# Nanobody substitutions against a Niabella copper-binding protein

The site on this target, a four-helix bundle copper-binding protein from Niabella, is a helical surface where nonpolar side chains lie beside acidic and basic ones. A binder must cover the former without burying the latter unpaired. All structures and outcomes here come from computation, not from measurement.

Target sequence: METFGNRMAELLNRCAAVCDHCAAACLKEKEVELLAACIEADMACAAVCRTTALLLELGIGEQNALLLCAEVCKHCADECNKHEHDHCRACTEICNECAVECGQSAVA

Starting nanobody: QVQLQESGGGLVQAGGSLRLSCKASGISVSEAMMTWYRQAPGKERELVALITSSDEPNTVDSVKGRFTISRDNVQNTVYLEMNNLKPEDTAVYYCNAISVRRFGKYWGQGTQVTVSS

A model of the two together, with the target as the first chain:
């Protein structure tokens, strides 16, 4: 059952995976205590993105999920953007994309 | 304590304009997603417009081109500029904030907009 929601769900799941990767990579860095806020944001963003993707597939609560997801993704992008690691830059990029797409989808 | 206070509502003729204001305290409008909702009598509350923390505005199709959402971080205030108003825009308008940092969703008490034909 392919719909326009499938493309959004694919973005959300990809964002979640990048956030999980970023959190795991942050834990291996020497300066890990300086990355604590980034790790926390990554974990929250991954959880909300996966939940939002599920709710879009179920057709339940889409607008509210997208609004929350947009804000969580923006927060995560801002936290990751404070750091120069490759995994933080990758997370910043996809979370910014996800935040924009969620906000646009919430009003559609 | 977070408080959102709407103002600027009133009675206006069709085709007229109003600007709604949402003054925030206890939360920075620059660190939250700010939204406007409306609720017409007997209807469910519906999203009208939002502005992200990156200043990206979005509006629903029914008001696109007529309504503009904006934010003033110095005054800690969000605006909804409403032009070419129609009777179907008659509703109570609510300001809303979603904040990850505060782990909360906050509502104002609403301001009435009435558009007469």

Numbering runs sequentially along each chain and follows no antibody scheme. Substitutions are always in the binder, and each variant is compared with the template, the best design so far.

## 1. Position 58

The variant has N to H at position 58, in CDR2, where asparagine packs on target Q104 and V107. Predicted affinity decreases, and the starting design remains the template. No reliable pose emerges, so any poor fit of the polar ring is only an inference.

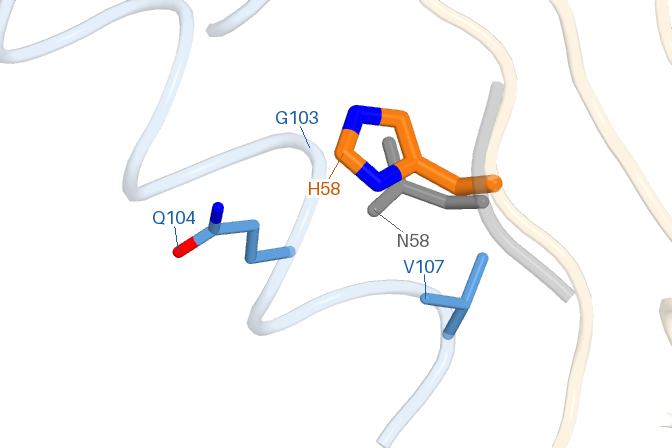
N to H at position 58 near target G103, Q104 and V107, with the old side chain gray, the new one orange and target residues blue. Here and below, any dashes link polar atoms that lie close in one sampled model; only those that persist from model to model count as bonds in the text.

## 2. Position 33

M to L at position 33 replaces a CDR1 residue that contacts target L67 and A70 and hydrogen-bonds to E71 through its backbone. The variant comes out ahead in the prediction and becomes the template. Leucine rests against target L67 and E71, without that bond in this model. A shorter, less flexible hydrophobe may settle more readily here.

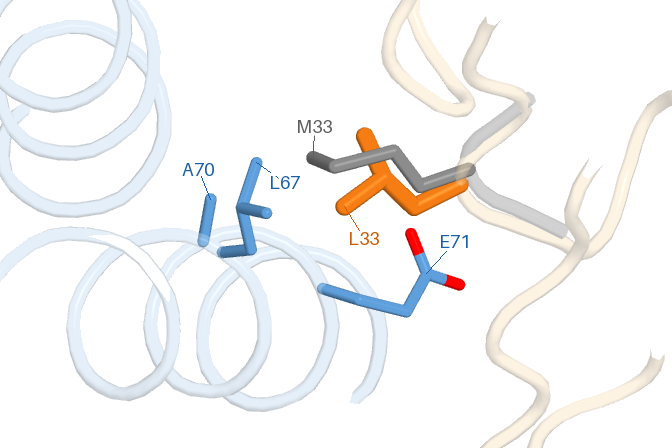
M to L at position 33, with target L67, A70 and E71.

## 3. Position 58

N to H at position 58 is tested on the new template, where asparagine still touches target Q104 and V107. Computed binding goes down sharply. The pose is again uncertain, and histidine is now disfavored in both backgrounds.

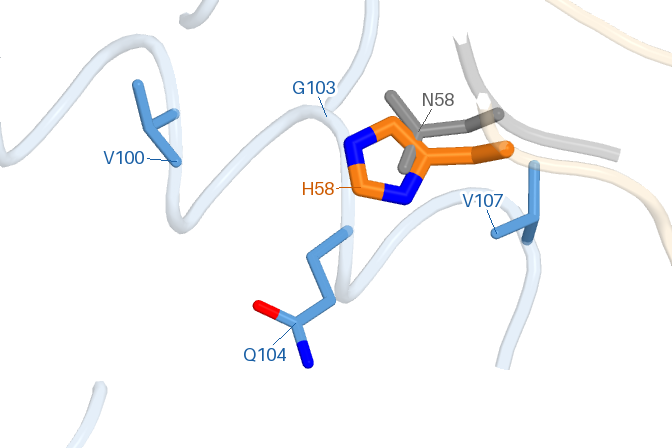
N to H at position 58, with target V100, G103, Q104 and V107.

## 4. Position 101

R to Y at position 101 replaces a CDR3 arginine with no persistent target contact. The substitution is predicted to be deleterious, although tyrosine reaches target H75. Losing a positive charge near an acidic surface may outweigh the added packing.

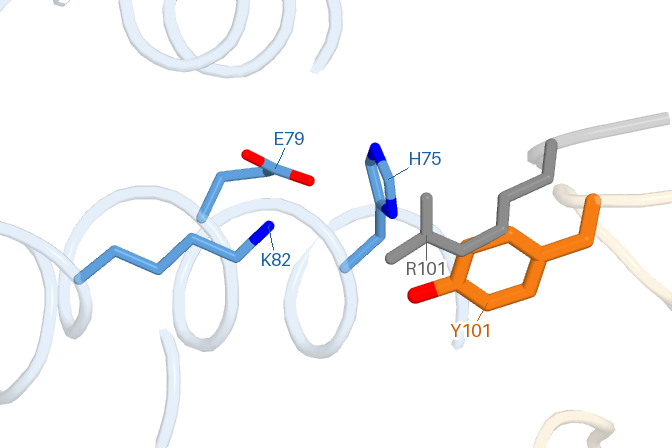
R to Y at position 101, with target H75, E79 and K82.

## 5. Positions 53 and 58

S to D at position 53 accompanies N to V at position 58. The CDR2 serine hydrogen-bonds to target E71, and the asparagine lies on target Q104 and V107. The variant is predicted to bind much more weakly and has no dependable pose. Aspartate could repel target E71, but the substitutions cannot be separated.

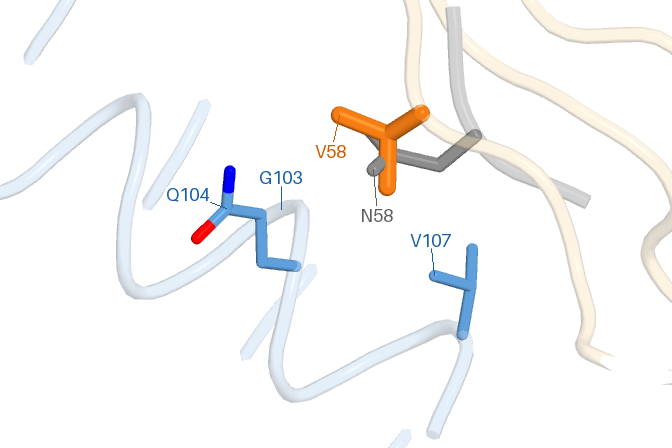
N to V at position 58, with target G103, Q104 and V107.

## 6. Positions 33, 53 and 58

This variant combines L to D at position 33, S to N at position 53 and N to D at position 58. The original residues contact target L67 and E71, E71 alone, and Q104 and V107, respectively. Predicted affinity decreases greatly. The model cannot place the binder with confidence, plausibly because the new carboxylates face nonpolar or acidic surface.

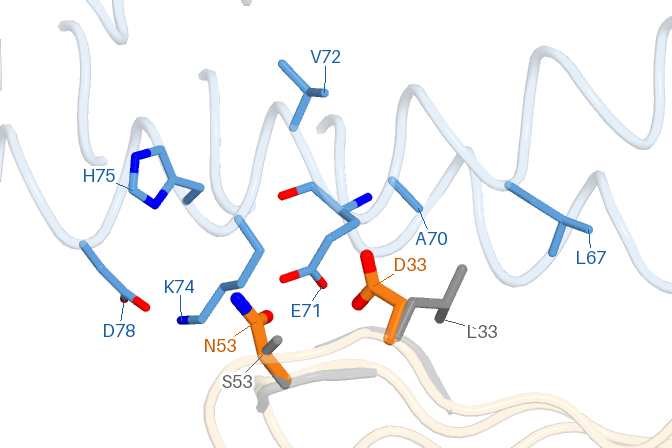
L to D at position 33 and S to N at position 53, overlaid on the earlier pose near target L67, E71 and K74.

## 7. Position 54

S to I at position 54 alters a CDR2 residue lying against target K74. The variant falls far behind in the prediction, with no trustworthy pose. A bulky, branched side chain may crowd the lysine or strain the loop.

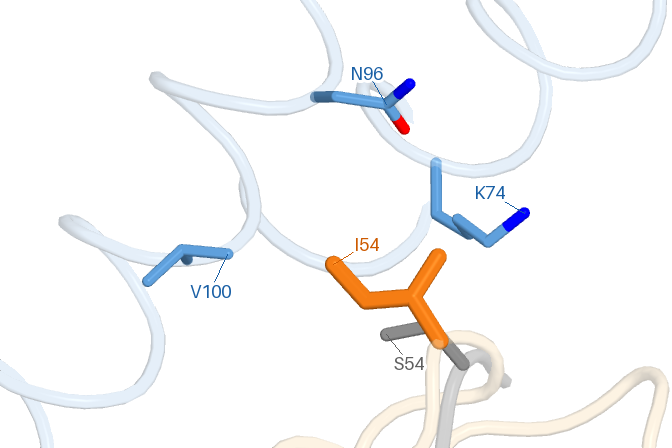
S to I at position 54, with target K74, N96 and V100.

## 8. Position 52

T to L at position 52 changes a CDR2 residue that makes no lasting target contact. Computed binding goes up, and leucine is carried forward. It grazes target A70, A99 and V100, while binder L50 gains target G103 and binder S53 loses its hydrogen bond to target E71. Better coverage of this nonpolar patch probably compensates.

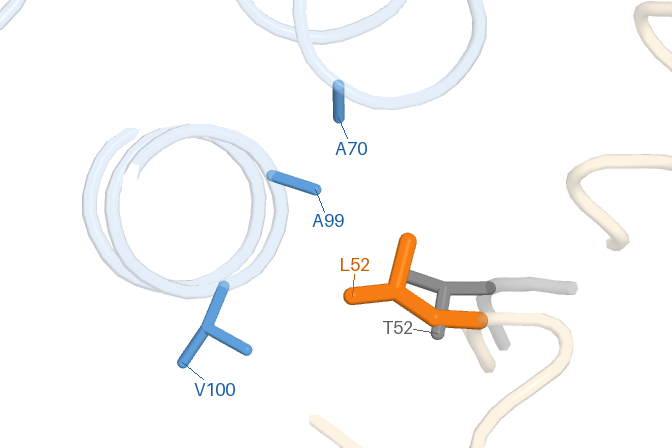
T to L at position 52, with target A70, A99 and V100.

## 9. Position 29

V to T at position 29 affects a CDR1 residue without regular target contact. The substitution is predicted to be beneficial and joins the template. Threonine makes no regular contact either, so the interface does not explain the gain.

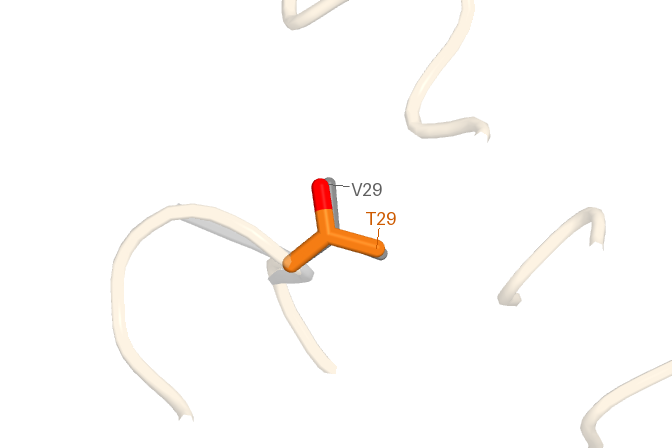
V to T at position 29, with no target residue close enough to draw.

## 10. Positions 54 and 57

S to G at position 54 is paired with P to A at position 57, both in CDR2. The serine only brushes target K74, and the proline has no stable contact. Predicted affinity increases, and both are kept. Their contacts are unchanged, but binder V100 gains a backbone hydrogen bond to target E71. A more flexible loop may let the binder seat better.

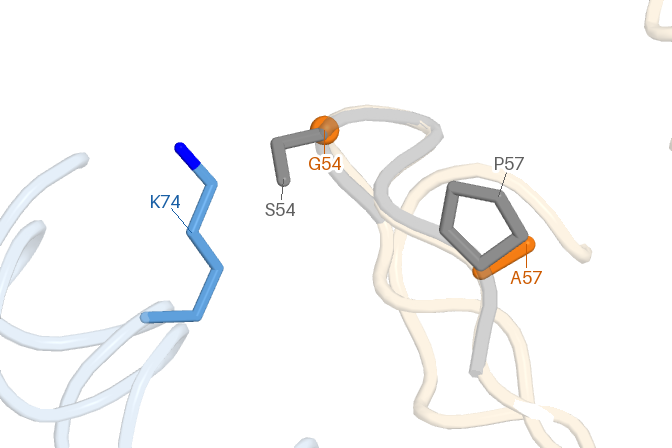
S to G at position 54 and P to A at position 57, with target K74.

## 11. Positions 52, 98 and 100

The substitutions are L to G at position 52, I to V at position 98 and V to N at position 100. Binder L52 covers target A99 and V100. In CDR3, I98 covers target L67 and E71, while binder V100 bonds to E71 through its backbone and touches E71, V72 and H75. Computed binding goes down steeply, and the pose is unresolved. The combined loss of hydrophobic surface is a likely cause.

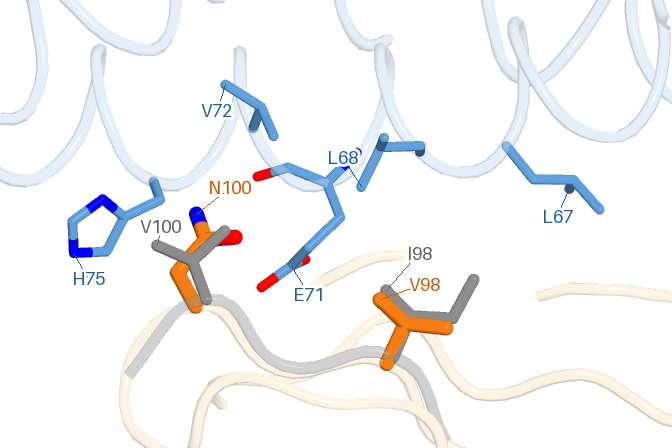
V to N at position 100 and I to V at position 98, overlaid on the earlier pose near target L67, E71, V72 and H75.

## 12. Positions 50 and 58

L to Y at position 50 comes with N to Y at position 58. The CDR2 leucine touches target G103 and V107, and the asparagine Q104 and V107. The variant is predicted to bind far more weakly. Both tyrosines keep those contacts, and Y50 adds target L67 and a hydrogen bond to the G103 backbone. However, binder L33 loses a backbone bond to target E71, and binder L52 and E56 leave target V100. The rings may displace their neighbors.

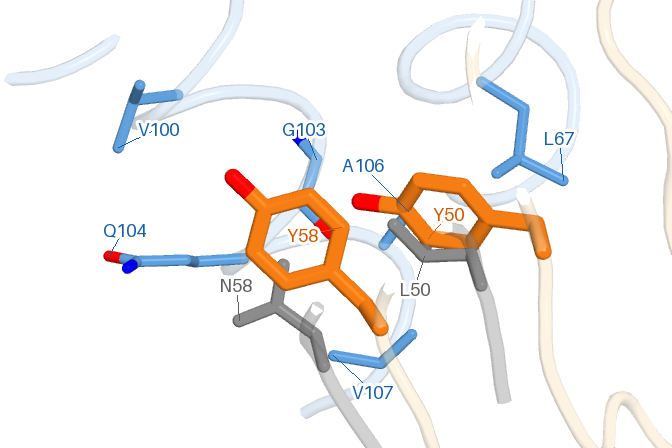
L to Y at position 50 and N to Y at position 58, with target L67, G103, Q104 and V107.

## 13. Positions 32, 53 and 101

Here A to V at position 32 joins S to R at position 53 and R to A at position 101. The alanine skims target E71, and the serine K74 and D78. In this template, binder R101 touches target H75 and forms a salt bridge with E79, close to the like-charged K82. The variant comes out behind in the prediction. R53 forms salt bridges with target E71 and D78, and V32 still skims E71, but A101 loses contact and binder V100 loses its backbone bond. These losses may outweigh the new ion pairs.

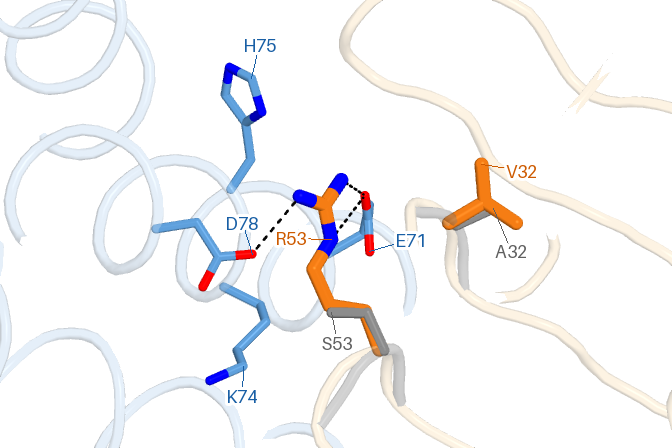
S to R at position 53 and A to V at position 32, with target E71, K74, H75 and D78.

## 14. Positions 33, 99 and 101

The variant carries L to F at position 33, S to P at position 99 and R to H at position 101. The leucine contacts target L67 and bonds to E71, the serine lightly touches E71, and the arginine meets H75 and E79. A large decrease in affinity is predicted, without a credible pose. Crowding, a distorted CDR3 or the lost charge could each contribute.

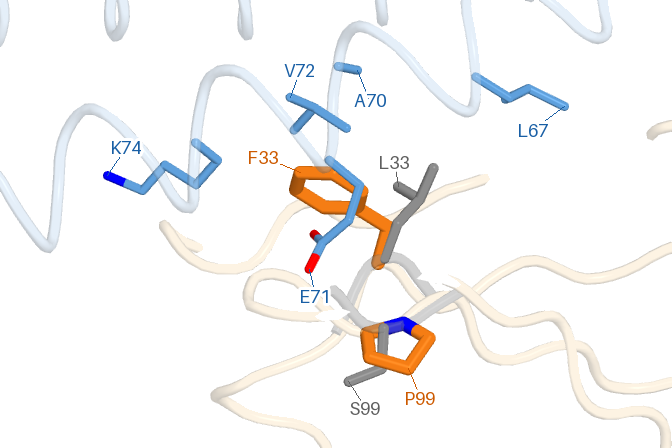
L to F at position 33 and S to P at position 99, overlaid on the earlier pose near target L67, A70 and E71.

## 15. Positions 28, 33 and 58

S to T at position 28 is combined with L to G at position 33 and N to F at position 58. The serine has no consistent contact, the leucine touches target L67 and E71, and the asparagine Q104 and V107. The variant is predicted to bind more tightly and becomes the template. T28 stays clear, G33 keeps the backbone bond to target E71, and F58 spans target V100, G103, Q104 and V107. Binder L50 shifts from target G103 and V107 to L67, which binder L47 also reaches. Glycine may make room for this repacking, though no substitution is isolated.

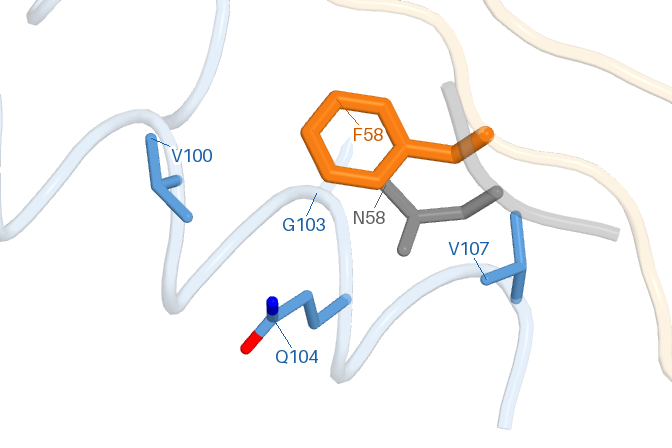
N to F at position 58, with target V100, G103, Q104 and V107.

## 16. Position 100

V to R at position 100 replaces a side chain resting on target E71, V72 and H75. The substitution is predicted to be roughly neutral and is not kept. Arginine retains target V72 and H75 and hydrogen-bonds to H75, perhaps offsetting the lost packing on E71.

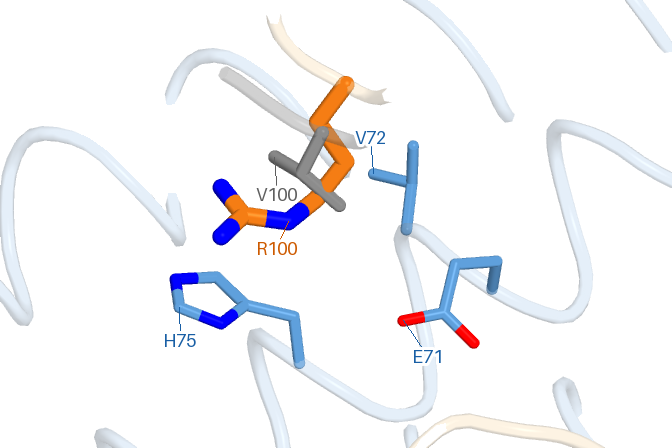
V to R at position 100, with target E71, V72 and H75.

## 17. Positions 32 and 103

A to P at position 32 accompanies F to N at position 103. The alanine grazes target E71, and the CDR3 phenylalanine covers target L68. Computed binding goes down markedly. P32 still grazes E71, but N103 leaves L68, and binder S53 exchanges its hydrogen bonds to target E71 for one to D78. Uncovering L68 and stiffening CDR1 are both plausible costs.

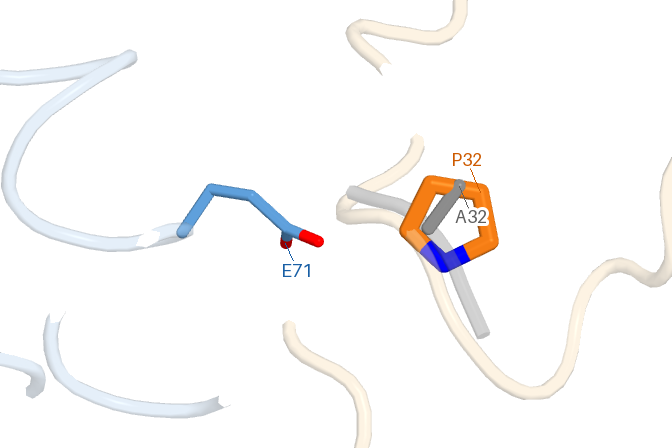
A to P at position 32, with target E71.

## Final design and target preferences

Variant 15 is the best overall, far ahead of the start in the prediction and with a confidently modelled interface. It carries T28, T29, G33, L52, G54, A57 and F58.

Final sequence: QVQLQESGGGLVQAGGSLRLSCKASGITTSEAGMTWYRQAPGKERELVALILSGDEAFTVDSVKGRFTISRDNVQNTVYLEMNNLKPEDTAVYYCNAISVRRFGKYWGQGTQVTVSS

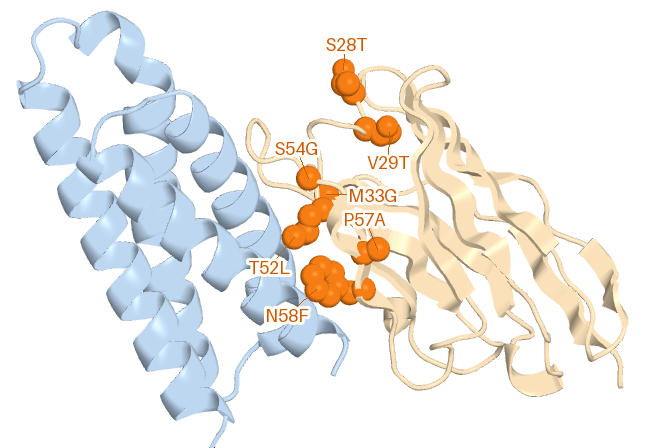
The final complex, with the target pale blue, the binder pale orange and side chains that differ from the start as orange spheres.

The predictions favor hydrophobic coverage around a polar center. Binder L47, L50, I98 and F103 cover target L67 and L68, L52 reaches target A70 and A99, and F58 and V60 meet target V107. Target E71 takes hydrogen bonds from the G33 backbone and from S53, while binder E56 pairs with target K74 and binder K105 bonds to target N64.

The favored designs have small residues at binder positions 53 and 54, leucine or glycine at 33, and arginine at 101, with valine or arginine tolerated at 100. Single substitutions argue against H58, I54 and Y101. Combined variants suggest, less firmly, avoiding acids at 33, 53 and 58, prolines at 32 and 99, paired tyrosines at 50 and 58, and the removal of hydrophobic bulk at 52, 98 and 103.